Engineer: The target is a carrier domain-containing protein from Streptomyces.

Target sequence: MTAGPRAGELTEPYERRIAEIWTAALGVPVTTAGHDFFAGGGDSFQAALATAQVRREWGLEITVQLLIDHPVVGDFADRVAQFVEEQ

Starting binder: MTPEERLEYLQAVERFILLNQILARRFIREARREMREHPGDEGRQRRLRRRIRRLEYAQIILAEALAGAREAIAEAREAVA

The predicted pose of the binder on its target:
Amino acid sequence: MTAGPRAGELTEPYERRIAEIWTAALGVPVTTAGHDFFAGGGDSFQAALATAQVRREWGLEITVQLLIDHPVVGDFADRVAQFVEEQ
Amino acid sequence: MTPEERLEYLQAVERFILLNQILARRFIREARREMREHPGDEGRQRRLRRRIRRLEYAQIILAEALAGAREAIAEAREAVA
């Protein structure tokens, strides 16, 4: 029951910052944790932009595969947080 | 962001995409090698096949991203000139 749909508010610090990064890459607001990058209209180049900025923001060795595998902003943010904690 | 800074940034994004393409090809090779090394491990075979499918999908996404980055770079170069 810990993995229900991500439809709520952006409440986690990683969620909020990643939503800002996605907003900048997409050019439209990402305001809920349930926002899906590709279903919400994002394209492949924007995915690379967003991922590159996340990599730079936290010094992570991530690839675009992470966003492809976790296209909902809340899920993506959870994965980023895990990577930051493992550093 | 100045036009020059934007161009440099987009070029870095292009390099990031190219690196991702290289890594995807390497990871597919490694996954195939691991499958050959554990032929009777049905669970591992299923996980590795799924991993390869996801990496192949990522290759499609990355090719599209590369084309987009190159279009953006061309536009950014015009803004610098």
């Amino acid at each position: 029951m810990t993995a229900g749909p991500r439809a709520g508010e952006l409440t986690e610090p990683y969620e909020r910052r990643i939503a800002e990064i996605w907003t900048a890459a997409l050019g439209v607001p990402v305001t809920t944790a349930g926002h899906d990058f590709f279903a919400g209209g994002g394209d492949s180049f924007q995915a690379a932009l967003a991922t590159a900025q996340v990599r730079r923001e936290w010094g992570l060795e991530i690839t675009v595969q992470l966003l492809i595998d976790h296209p909902v902003v809340g899920d993506f943010a959870d994965r980023v947080a895990q990577f930051v904690e493992e550093q | 962001m100045t036009p020059e800074e934007r161009l440099e940034y987009l070029q870095a994004v292009e390099r990031f995409i190219l690196l991702n393409q290289i890594l995807a090809r390497r990871f597919i090779r490694e996954a195939r090698r691991e499958m050959r090394e554990h032929p009777g491990d049905e669970g591992r075979q299923r996980r590795l096949r799924r991993r390869i499918r996801r990496l192949e999908y990522a290759q499609i996404i990355l090719a599209e991203a590369l084309a987009g980055a190159r279009e953006a770079i061309a536009e950014a170069r015009e803004a610098v000139a």

Analyst: All structures and binding outcomes here are computed predictions, not measurements.

Engineer: Does changing the binder's arginine 54 to tyrosine leave binding intact?

Analyst: No, predicted binding is severely impaired. Arg54, on helix 2, only grazes the target's Gln65 and Asp69, yet the mutant has no reliable bound structure. Losing a positive charge near Asp69 may be the cost.

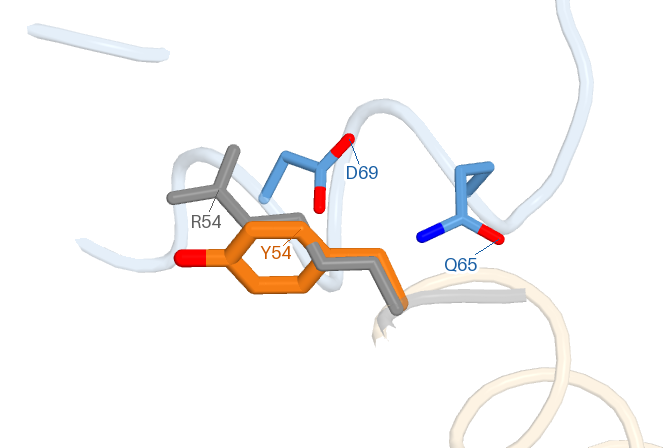
Arginine 54 to tyrosine, overlaid on the earlier pose, with the old side chain gray, the new one orange, and target Gln65 and Asp69 blue. Each close-up shows one of several predicted models, with close polar atoms joined by dashes; only those that persist from model to model count as bonds in the text.

Engineer: What is the verdict on the binder's glycine 68 to valine?

Analyst: Detrimental, in the prediction. Gly68, on helix 2, just brushes the target's Phe45. The mutant's placement is uncertain, so the contacts do not explain the decline.

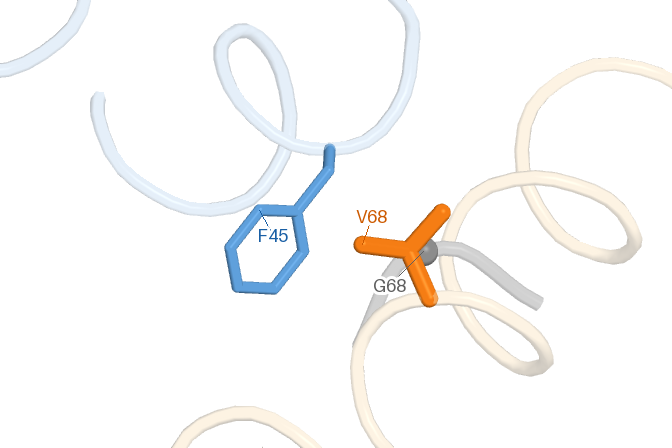
Glycine 68 to valine, beside target Phe45.

Engineer: After changing valine 13 to arginine, leucine 62 to isoleucine and glutamate 64 to proline in the binder, does binding go down?

Analyst: Yes, it is predicted to drop sharply. Val13, on helix 1, rests against the target's Leu49, while helix 2's Leu62 meets target Val64 and Glu64 hydrogen-bonds to target Ser44. Charge in a nonpolar patch or proline within a helix could each be responsible.

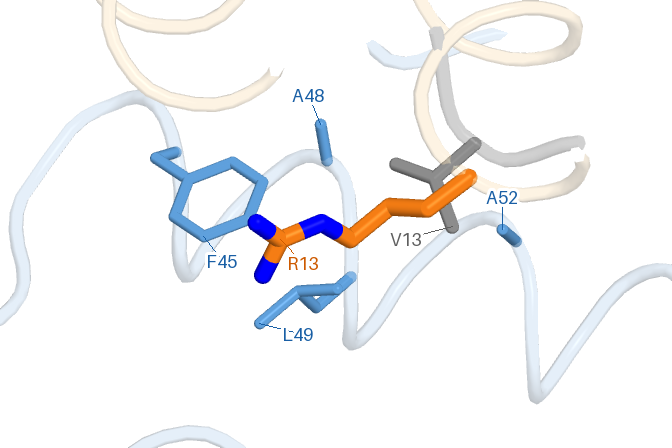
Valine 13 to arginine, overlaid on the earlier pose near target Phe45, Ala48, Leu49 and Ala52.

Engineer: Give the expected outcome of arginine 54 to leucine, glycine 68 to leucine and alanine 69 to valine in the working design.

Analyst: Likely much impaired, with no dependable pose. The binder's Ala69 lies against target Phe45, so enlarging both it and its neighbour may crowd that ring. The charge near target Asp69 also disappears.

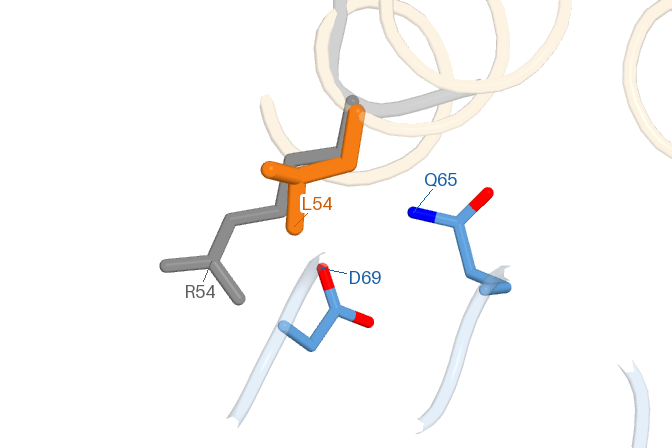
Arginine 54 to leucine, overlaid on the earlier pose near target Gln65 and Asp69.

Engineer: Is the interaction likely to be reinforced by changing the binder's arginine 54 to lysine and alanine 69 to valine?

Analyst: No, it is predicted to be undermined. Lysine keeps the charge but has less reach, and valine may fit less well against target Phe45. Either could account for the loss.

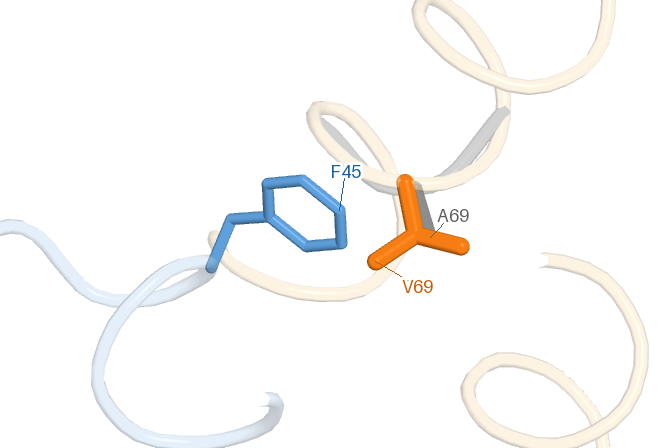
Alanine 69 to valine, overlaid on the earlier pose beside target Phe45.

Engineer: If we change the binder's leucine 10 to glutamate, do we lose affinity?

Analyst: Yes, predicted affinity falls steeply. Leu10, on helix 1, only skims the target's Phe45 and Leu49. A carboxylate may be poorly tolerated beside these hydrophobic residues, which offer nothing to replace the water it would shed.

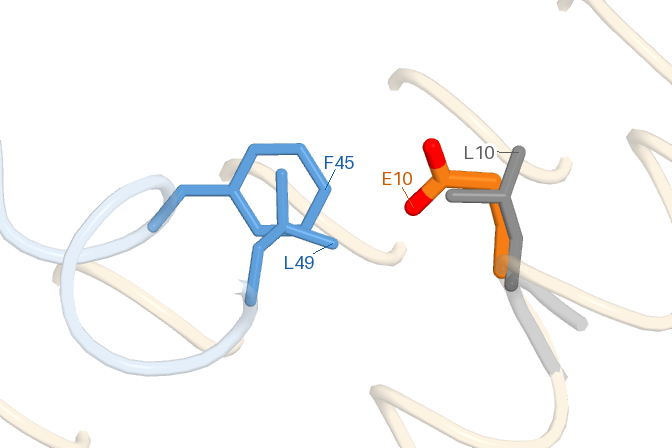
Leucine 10 to glutamate, overlaid on the earlier pose near target Phe45 and Leu49.

Engineer: Does binding survive tyrosine 9 to arginine, phenylalanine 16 to arginine and alanine 65 to leucine in the binder?

Analyst: No, modelled binding is badly impaired. On helix 1, Tyr9 leans on target Leu49, and Phe16 nestles among target Thr51, Ala52, Arg55 and Val64. Ala65, on helix 2, sits against target Ser44. Lost aromatic packing, repulsion from Arg55 and crowding at Ser44 are all plausible causes.

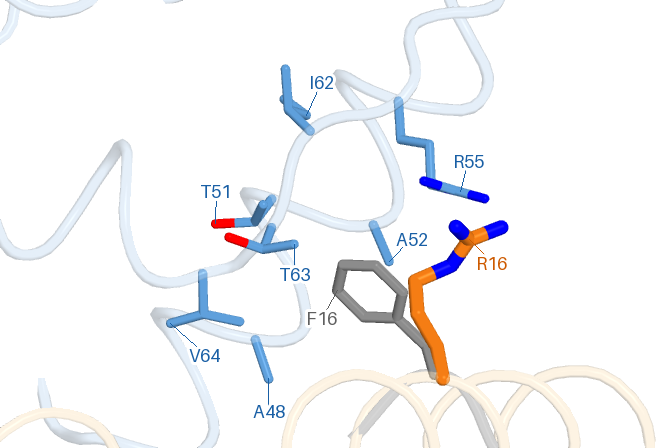
Phenylalanine 16 to arginine, overlaid on the earlier pose among target Thr51, Ala52, Arg55 and Val64.

Engineer: And the verdict on the binder's tyrosine 9 to valine with phenylalanine 16 to valine?

Analyst: Strongly detrimental, as computed, and no clear binding mode emerges. Valine is hydrophobic but probably too short to cover the surfaces those rings reach. Which ring matters more is unresolved.

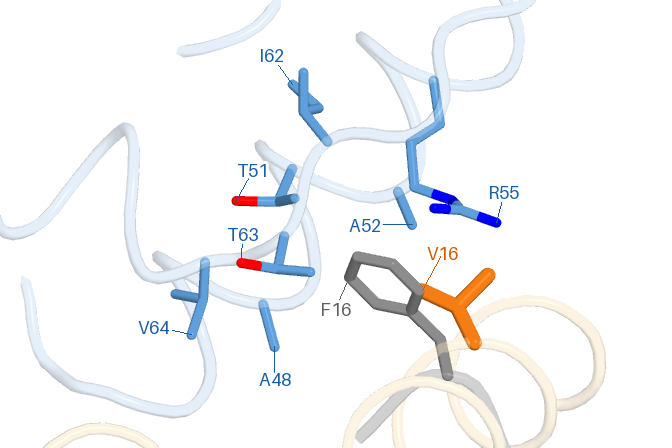
Phenylalanine 16 to valine, among target Thr51, Ala52, Arg55 and Val64.

Engineer: With the binder's alanine 67 changed to glutamate and glycine 68 to threonine, does binding drop?

Analyst: No, predicted binding rises instead, and this mutant becomes the working design. Thr68 settles against target Phe45, which glycine hardly reached, while position 67 has no lasting contact before or after. The hydrogen bond to target Ser44 passes from binder Glu64 to the backbone of Ala65, and binder Ala72 leaves Phe45. Since similarly sized valine fares worse at 68, the hydroxyl may help, or Glu67 may contribute indirectly.

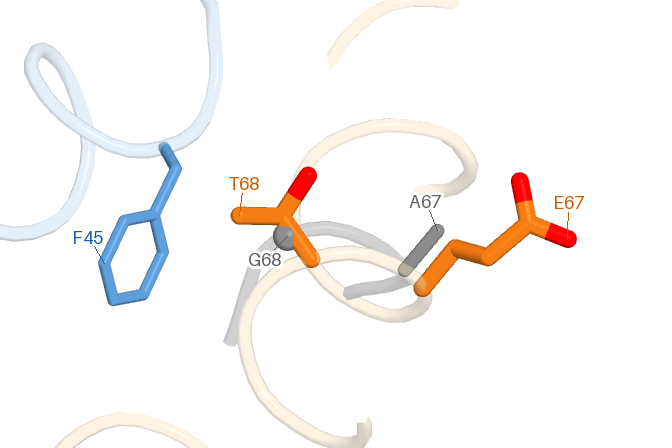
Glycine 68 to threonine and alanine 67 to glutamate, with target Phe45.

Engineer: What is expected from phenylalanine 16 to aspartate, arginine 54 to histidine and alanine 65 to tyrosine in this working design?

Analyst: Binding is expected to be far weaker. The substitutions remove Phe16's broad packing and the arginine that now forms a salt bridge with target Asp69. They also put a large ring where alanine closely approaches target Serine 44. Any of these could hurt.

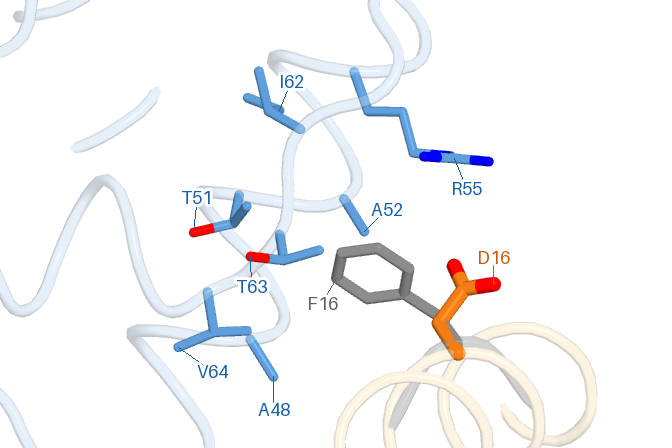
Phenylalanine 16 to aspartate, overlaid on the earlier pose among target Thr51, Ala52, Arg55 and Val64.

Engineer: Are alanine 58 to leucine and alanine 65 to leucine in the binder likely to reinforce the interaction?

Analyst: No, the prediction has it heavily undermined. Ala58, on helix 2, lightly touches target Gln65 and Ile68. Ala65 lies close enough to target Ser44 for a backbone hydrogen bond, so leucine there may force the helix away, though its effect is not isolated.

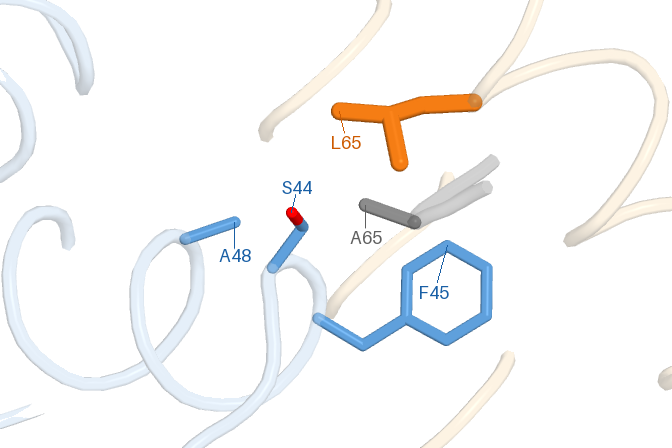
Alanine 65 to leucine, near target Ser44, Phe45 and Ala48.

Engineer: If we change the binder's tyrosine 9 to tryptophan, alanine 58 to glutamine and glutamate 64 to aspartate, do we lose affinity?

Analyst: No, we gain a great deal of predicted affinity, and all three join the working design. Where Tyr9 met target Leu49, the larger Trp9 spreads over target Ala52, Gln53 and Arg56. Gln58 makes fuller contact with target Gln65 and Ile68. The shorter Asp64 fits against target Ser44 and hydrogen-bonds to it, where Glu64 had only a glancing contact. Binder Val13 also picks up target Ala48. No single substitution can take the credit.

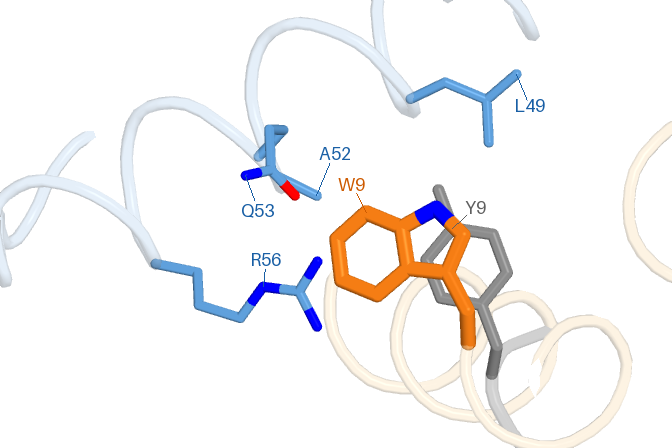
Tyrosine 9 to tryptophan, with target Leu49, Ala52, Gln53 and Arg56.

Engineer: Does changing the binder's alanine 12 to glutamate leave binding intact?

Analyst: Yes, and predicted binding improves, so the working design keeps it. Ala12, on helix 1, has no consistent partner, whereas Glu12 forms a salt bridge with target Arg56. The added reach and complementary charge probably explain the gain.

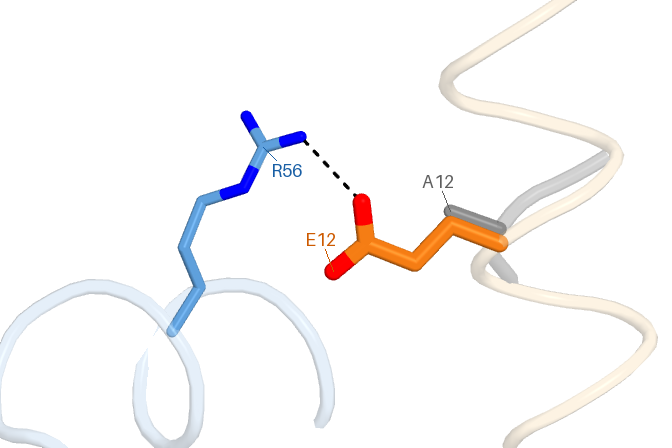
Alanine 12 to glutamate, beside target Arg56.

Engineer: Your verdict on the binder's tryptophan 9 to asparagine with alanine 65 to leucine?

Analyst: Predicted to be highly detrimental, with no trustworthy pose. Small, polar asparagine probably cannot replace the ring across target Ala52, Gln53 and Arg56, and leucine may again crowd target Ser44.

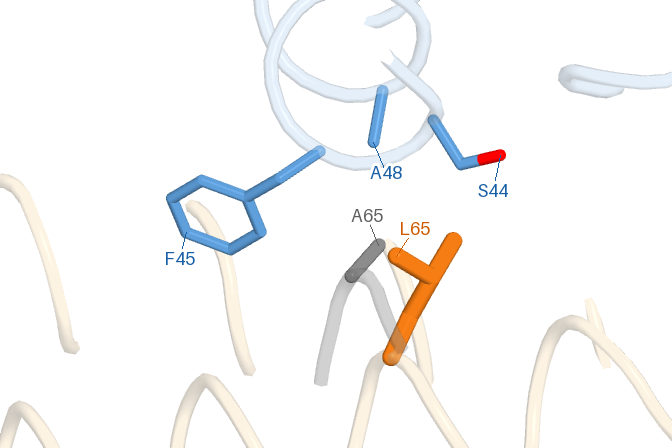
Alanine 65 to leucine, facing target Ser44, Phe45 and Ala48.

Engineer: Does binding go down after changing the binder's arginine 54 to phenylalanine?

Analyst: Yes, computed binding falls a long way. Arg54 is back to grazing target Gln65 and Asp69, and Phe54 finds no stable contact. Binder Tyr57 also loses its packing against target Ile68, as does binder Asp64 against target Ser44. This suggests that arginine helps position helix 2, perhaps through attraction to Asp69.

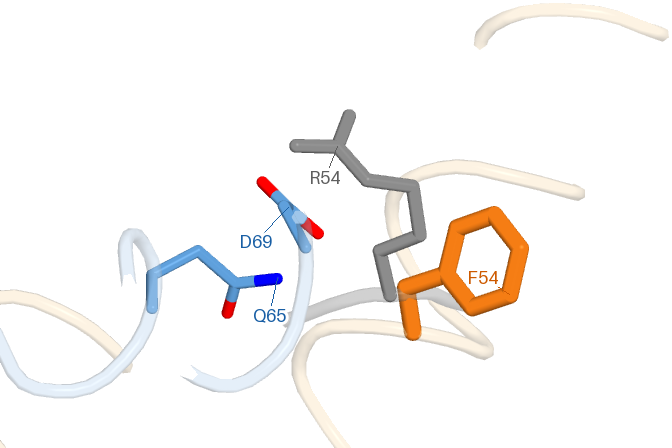
Arginine 54 to phenylalanine, with target Gln65 and Asp69.

Engineer: Give the expected outcome of isoleucine 17 to valine, arginine 54 to phenylalanine and alanine 65 to glycine in the working design.

Analyst: Predicted binding is greatly impaired. Phe54 is already costly alone, so the others' effects are unclear. Valine may thin helix 1's contact with target Ala48, and flexible glycine may loosen helix 2 at target Ser44.

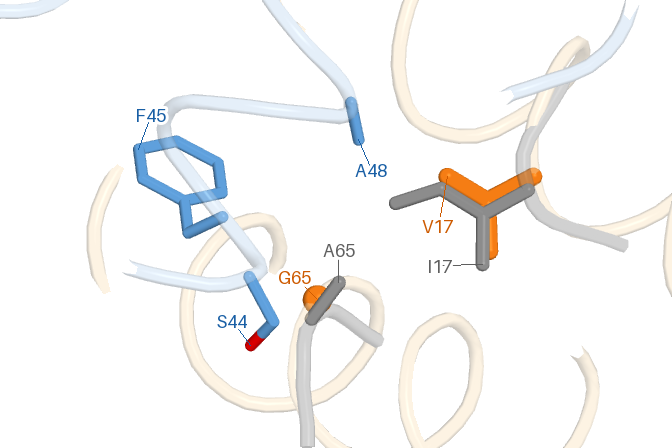
Alanine 65 to glycine and isoleucine 17 to valine, near target Ser44, Phe45 and Ala48.

Engineer: Which design is best overall?

Analyst: The one carrying Trp9, Glu12, Gln58, Asp64, Glu67 and Thr68. It is predicted to bind far better than the start, with a confidently modelled interface.

Final sequence: MTPEERLEWLQEVERFILLNQILARRFIREARREMREHPGDEGRQRRLRRRIRRLEYQQIILADALETAREAIAEAREAVA

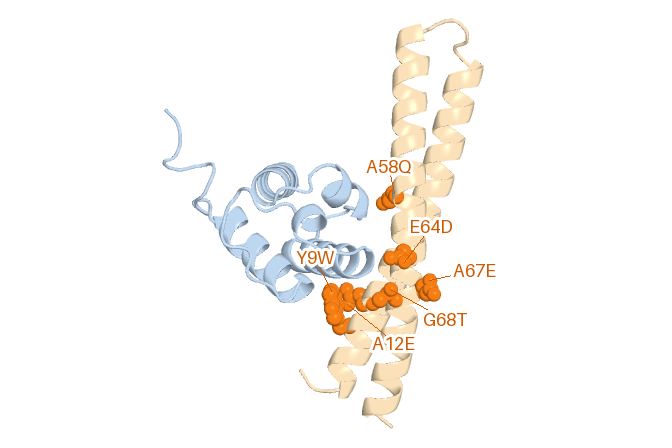
The final complex, with the target pale blue, the binder pale orange and side chains that differ from the start as orange spheres.

Engineer: What does this target want from a binder?

Analyst: On binder helix 1, the predictions favor large aromatics at 9 and 16, around target Ala52, and hydrophobic residues at 10, 13 and 17, facing target Phe45, Ala48 and Leu49. An acid at 12 pairs with target Arg56, and binder Asn20 hydrogen-bonds to the backbone of target Val64.

On helix 2, they favor arginine at 54, with Tyr57, Gln58, Ile61 and Leu62 covering the target's Val64, Gln65 and Ile68. Aspartate at 64 and alanine at 65 suit target Ser44, while threonine at 68 and alanine at 69 suit target Phe45.

They argue against an acid at 10, aromatics at 54 and valine at 68. Smaller or charged residues at 9 and 16, proline at 64 and bulk at 65 or 69 also look best avoided, though that evidence comes only from combined substitutions.